The starting design is an 87-residue helical minibinder that lies across the strands and loops of the ATP synthase epsilon chain from Cyanophyceae. Its first two helices cover a largely hydrophobic patch on the strands, while its third and fifth reach toward the target's helical region. Whether a swap strengthens binding, weakens it or leaves it alone is computed rather than measured, as is every structure described here.

Target sequence: MANTFELTLLLPDRVLLSVQATKVGGDAVNGSFVVLPRHIDFVTVLIPGILSVQKDTAEQIYLAIDQGILVKRGASVWISVLQAIQGDNLEQLDQTVEQEFRQLDERQKQTRTALIQLEANFMRGMTNFGKAYRDV

Starting binder sequence: MKVNKYMRELFKIAIEEGRMEDLVKAAAGQPRIMFEFFEAIREEGQEEEMLEVMKEFLENAPEDDPDAKTMKILYEYFLKEYEEDQQ

The first variant combines M7->N, A26->V and P66->E. In binder helix 1, M7 rests against target S80, V81 and L82, with a backbone hydrogen bond to S80. A26 in helix 2 touches target V45, and P66 in helix 5 has no stable partner. Predicted binding is greatly reduced. The binder shifts, and N7 hydrogen-bonds to S80 without the methionine's packing. V26 adds target Q67, while E66 bonds to target T113 but sits near the like-charged E106. Lost packing and repulsion may both contribute.

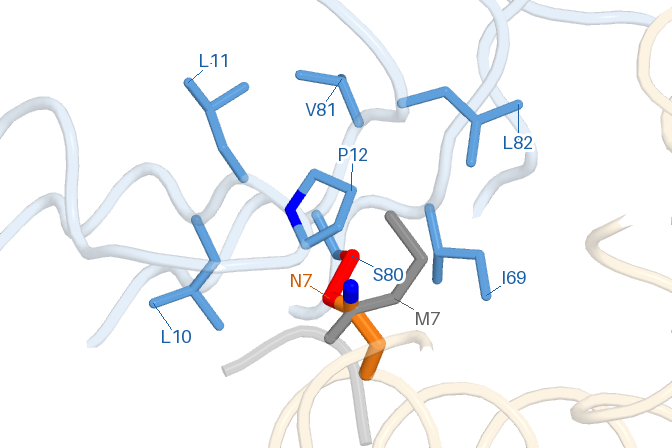
The M7->N swap near target S80, V81 and L82, with the old side chain gray, the new one orange and target residues blue. The close-ups each come from a single predicted structure, whose polar contacts are dashed; only those that persist from model to model count as bonds in the text.

The starting design remains the current lead, and Y6->K replaces its helix 1 tyrosine, which leans on target L10 and R14. The swap is expected to hurt badly. No reliable bound arrangement emerges, but lysine plausibly brings an unwelcome positive charge close to R14 while giving up the ring's packing.

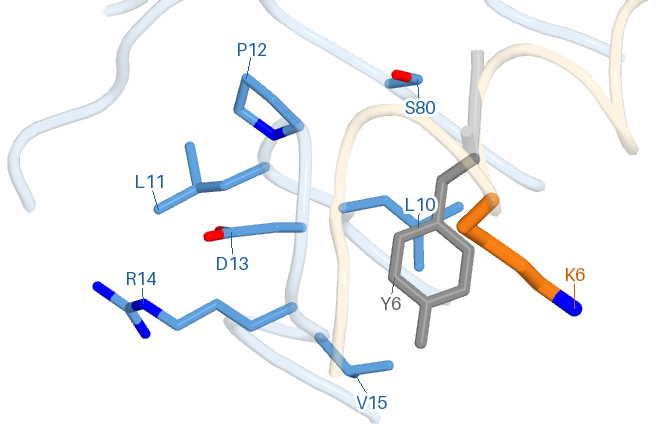
Y6->K, overlaid on the earlier pose, beside target L10, P12 and R14.

N4->D, A26->Q and Q30->N come together. The binder's N4, in the opening loop, touches target P12, and A26 touches target V45. Its Q30, in the loop after helix 2, lies against target V29 and hydrogen-bonds to target Q67. Predicted binding falls sharply. The binder cannot be placed with confidence, so this variant alone does not show which swap is responsible.

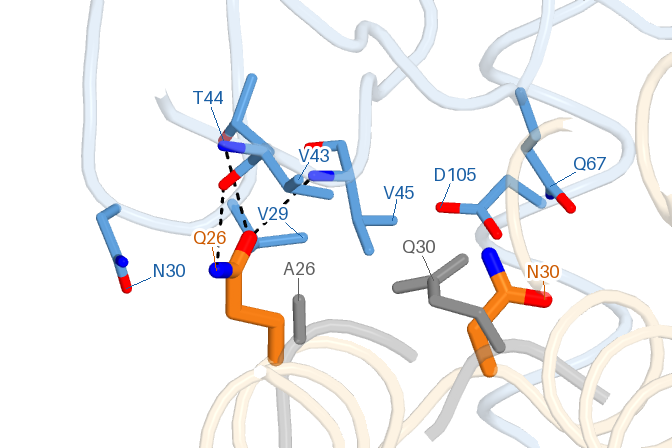
A26->Q and Q30->N with target V29, V45 and Q67.

Another variant carries G29->D, I33->H and I73->H. Binder loop residue G29 has no lasting contact, I33 in helix 3 nestles against target V45, Q67 and G68, and I73 in helix 5 meets target T113, I116 and Q117. The result is a large predicted loss. In a shifted pose, D29 forms salt bridges with target K109 and R112, but H33 touches only target L82 and H73 only Q117. The new charge pairs apparently cannot make up for exchanging hydrophobic side chains for polar rings.

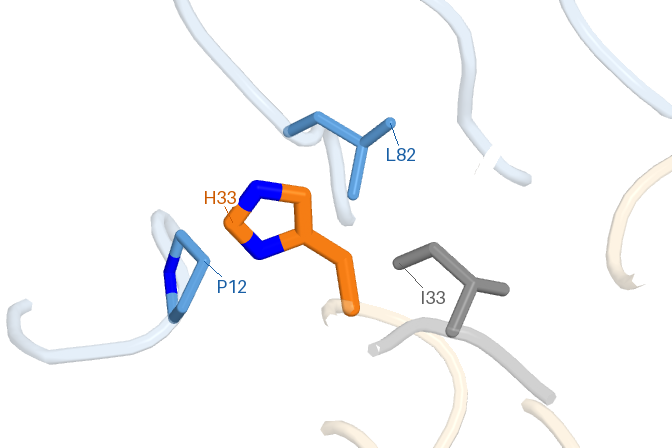
I33->H with target P12 and L82, the old binder overlaid on the new pose.

R32->M alters a helix 3 arginine that forms a salt bridge with target D66, lies along target L82 and hydrogen-bonds to target Q108. Predicted binding is much reduced. Methionine keeps only some packing against Q108, and binder Q30 loses its bond to target Q67. This suggests that the arginine's charged tip matters, beyond its long hydrocarbon stem.

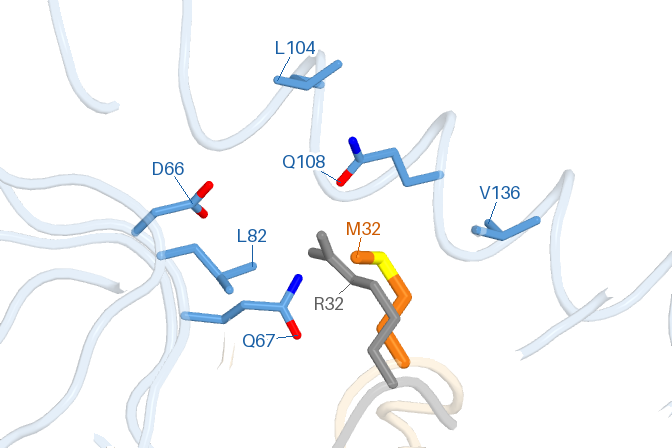
R32->M among target D66, L82 and Q108.

In helix 2, R19->A is paired with A26->W. Binder R19 hydrogen-bonds to the backbone of target D41 and touches V43, while A26 faces target V45. The pair is expected to hurt severely, and it yields no dependable pose. Alanine cannot reproduce the arginine's reach, and a rigid indole may be too bulky beside V45, though the two effects cannot be separated.

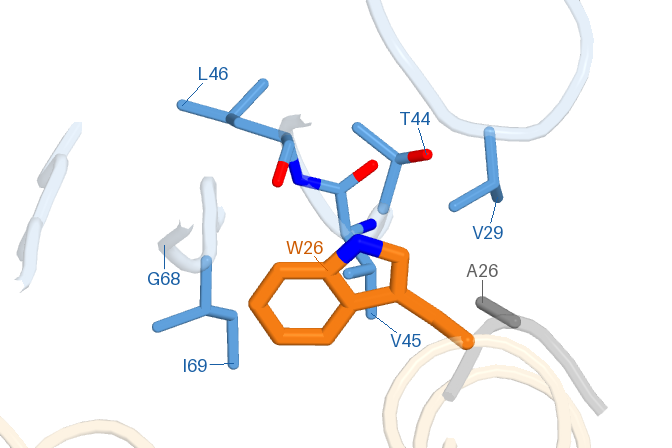
A26->W, overlaid on the earlier pose, near target V29, T44 and V45.

L10->E changes the binder's helix 1 leucine that sits among target I69, W78, I79 and S80. Modelled binding drops steeply. The placement becomes uncertain, probably because a carboxylate would have to shed water to occupy this mostly nonpolar site.

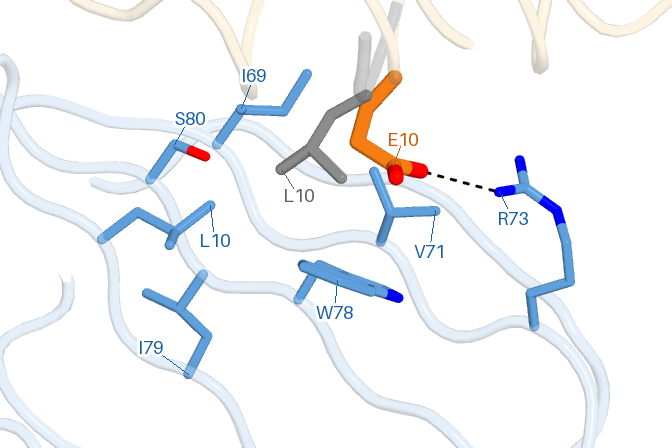
Binder L10->E facing target I69, W78, I79 and S80.

Y6->N and F35->L are next made together on the starting design. Binder Y6 contacts target L10 and R14, whereas F35 in helix 3 has no steady partner. Predicted binding is improved, and this variant becomes the current lead. N6 fits against target L10 and P12, hydrogen-bonds to the backbone of target L11, and pairs its own backbone with that of P12. L35 reaches target E119, A120 and M123. Asparagine's short amide seems suited to the exposed backbone there, although either swap could supply the gain.

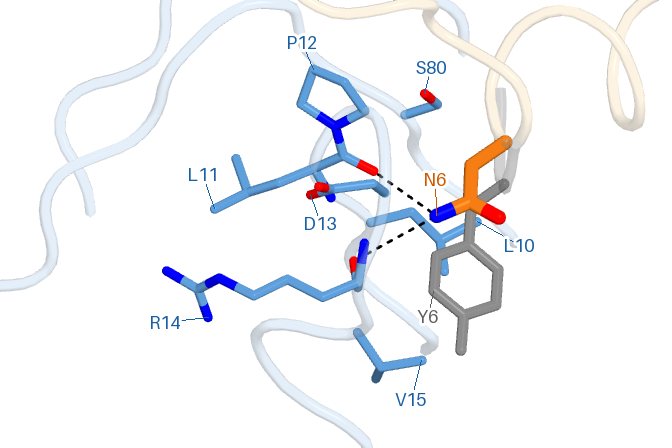
Y6->N alongside target L10, L11 and P12.

N6->Q lengthens by one methylene the side chain that now bonds to the backbone of target L11. A large reduction in binding is predicted. Q6 still touches target L10 and P12, but the hydrogen bonds to L11 and P12 are gone. Since the amide chemistry is the same, the site appears to demand a precise reach.

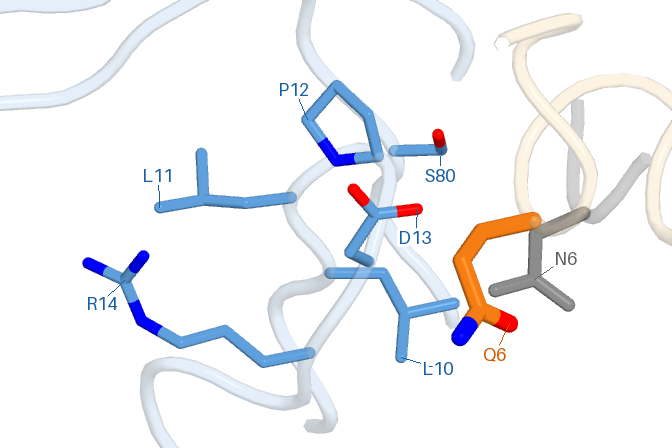
N6->Q beside target L10, L11 and P12.

V3->I and I33->F change a binder loop valine that only grazes target P12 and M126, and the isoleucine now seated against target V45, Q67, G68 and L82. Predicted binding is far weaker. I3 finds no stable contact, F33 loses V45, and the binder moves, breaking the bond from its N6 to target L11. A flat ring may fit this spot less well than a compact branched chain.

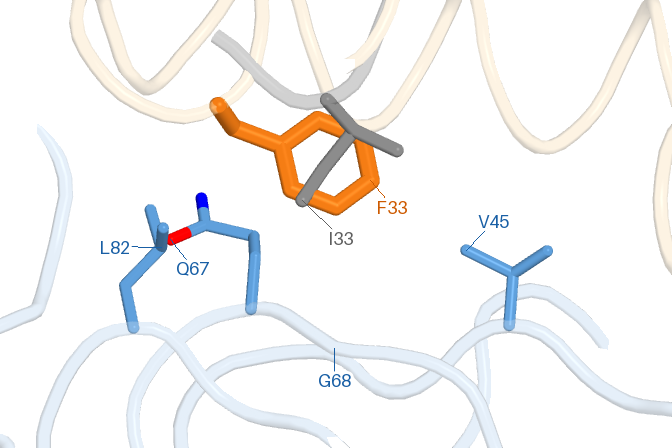
I33->F with target V45, Q67, G68 and L82.

L23->F enlarges a helix 2 leucine that contacts target V43 and I69. This is expected to hurt considerably. With no trustworthy pose, the cause is uncertain, but the ring probably crowds a space that leucine already fills.

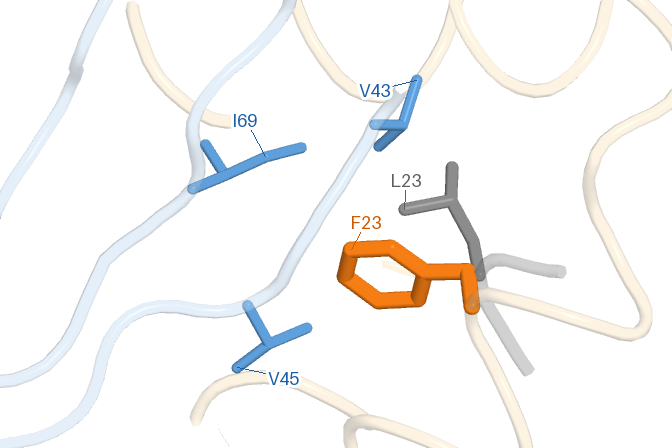
L23->F next to target V43, V45 and I69.

The following variant joins R19->L, L35->I and E44->A. In the current lead, R19 touches target V43, L35 meets target E119, A120 and M123, and E44 in helix 3 makes no regular contact. Computed binding is strongly reduced. L19 retains V43, I35 keeps only M123, and A44 stays out of contact. The pose also shifts, costing binder M7 its backbone bond to target S80. Weaker packing at position 35 may contribute, but no swap is isolated.

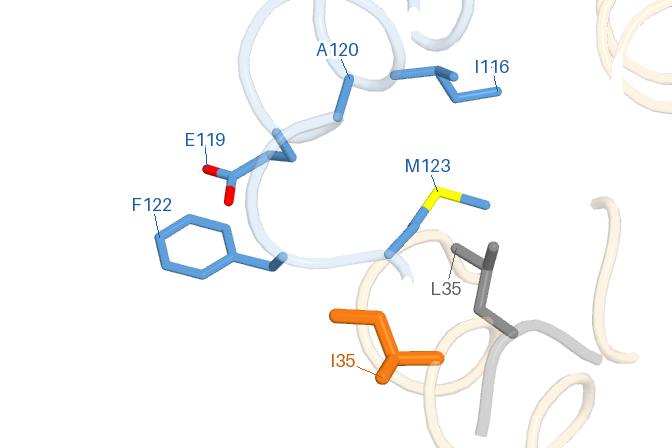
L35->I near target E119, A120 and M123.

E17->D shortens the helix 1 glutamate that lies against target R73 and forms a salt bridge with it. The swap is expected to help, and it joins the current lead. D17 keeps the salt bridge without the packing. Elsewhere, the backbone of binder G29 gains a hydrogen bond to target R112, while binder R32 loses its bridge to target D66. The shorter acid may let the binder settle differently, though these mixed changes do not clearly explain the gain.

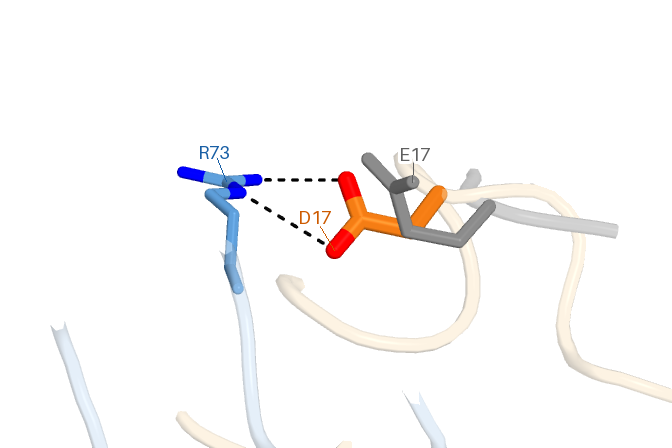
E17->D opposite target R73.

N4->D, now on its own, puts a charge on the binder loop residue that touches target P12. Predicted binding is essentially unchanged, and the swap is not kept. D4 touches P12 as before, suggesting that this contact depends more on size than on charge.

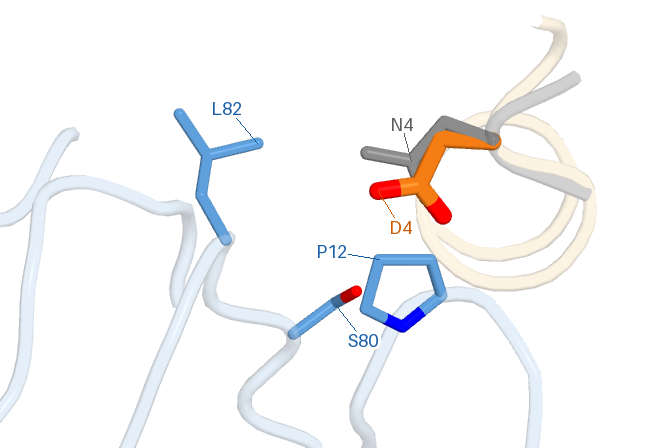
N4->D with target P12, S80 and L82, the old binder overlaid on the new pose.

R19->Y, A26->Q and L58->I are tested together. At this point, binder R19 lies over target D41, F42 and V43, A26 meets target T44 and V45, and L58 in helix 4 has no persistent target contact. Predicted binding improves, so all three swaps enter the current lead. Y19 rests on F42 and V43 and hydrogen-bonds to the F42 backbone. Q26 extends to target V29 and bonds to T44 and the backbones of V43 and V45, while I58 remains unengaged. Satisfying the strand's polar groups while covering its hydrophobic side chains is a likely benefit, although the credit cannot be divided.

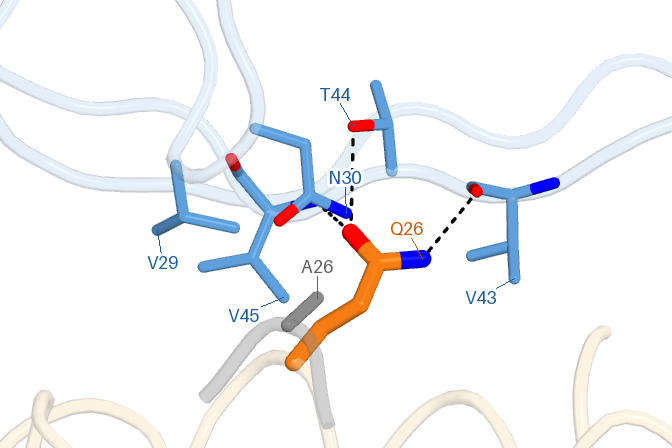
A26->Q along target V29, V43, T44 and V45.

M1->Q accompanies Q30->N. The binder's first residue has no steady contact, while Q30 touches target V29 and hydrogen-bonds to Q67. Predicted binding is reduced, and neither swap is retained. Q1 gains no partner, and N30 keeps the Q67 bond but loses V29, perhaps being too short to reach both. Q30->N is also the likeliest culprit in its earlier combination with N4->D and A26->Q, since those swaps are tolerated in other settings, but it has not been tested alone.

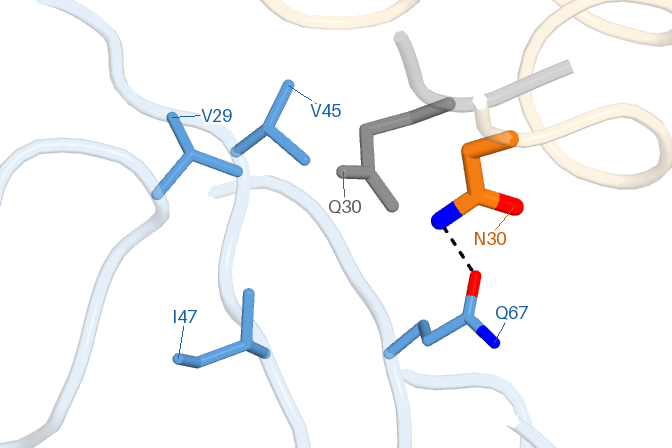
Q30->N near target V29 and Q67.

F57->Y adds a hydroxyl to a helix 4 residue with no stable target contact. Predicted binding stays about the same, and the current lead stands. Y57 does not engage the target either, which probably explains the lack of effect.

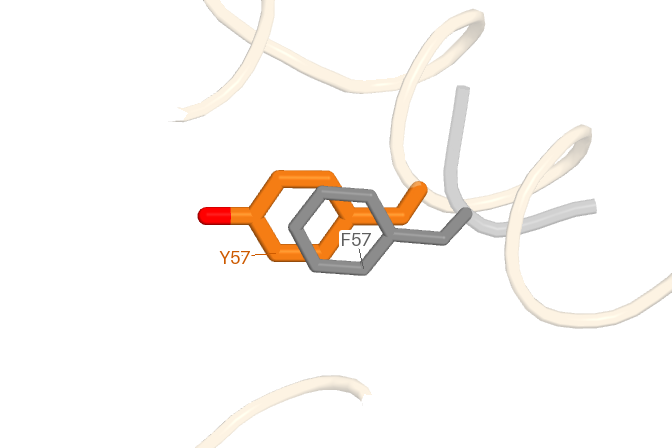
F57->Y, with no target residue close enough to be drawn.

The best design overall carries Y6->N, E17->D, R19->Y, A26->Q, F35->L and L58->I. Its predicted binding is greatly improved over the start, and its interface is modelled with confidence.

Final binder sequence: MKVNKNMRELFKIAIEDGYMEDLVKQAAGQPRIMLEFFEAIREEGQEEEMLEVMKEFIENAPEDDPDAKTMKILYEYFLKEYEEDQQ

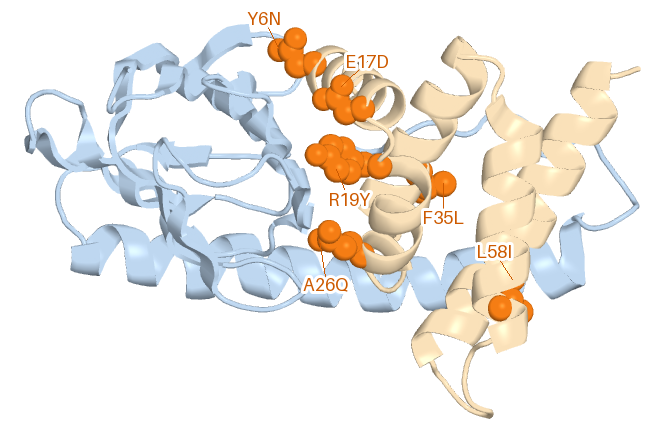
The whole final complex, with the target pale blue, the binder pale orange and side chains that differ from the start as orange spheres.

Against this target, the predictions favor aliphatic side chains at the center of the interface. Binder M7, L10, L23 and I33 cover the surface formed by target V43, V45, I69 and W78 through L82. Around that center, they favor hydrogen bonds to the target's backbone: asparagine at binder position 6 for target L11 and P12, and, on joint evidence, tyrosine at 19 and glutamine at 26 for target F42 through V45. Aspartate at 17 suits target R73, arginine at 32 suits target D66 and Q108, and glutamine at 30 spans target V29 and Q67. The role of binder L35 is less certain, since it has no steady contact in the final model.

The predictions argue against a negative charge at binder position 10, lysine or glutamine at 6, methionine at 32 and an aromatic ring at 23. Combined swaps also cast doubt on rings at 26 and 33 and on asparagine at 7 and 30. Side-chain length deserves as much care as chemistry, because a single methylene at position 6 or 17 is enough to change predicted binding.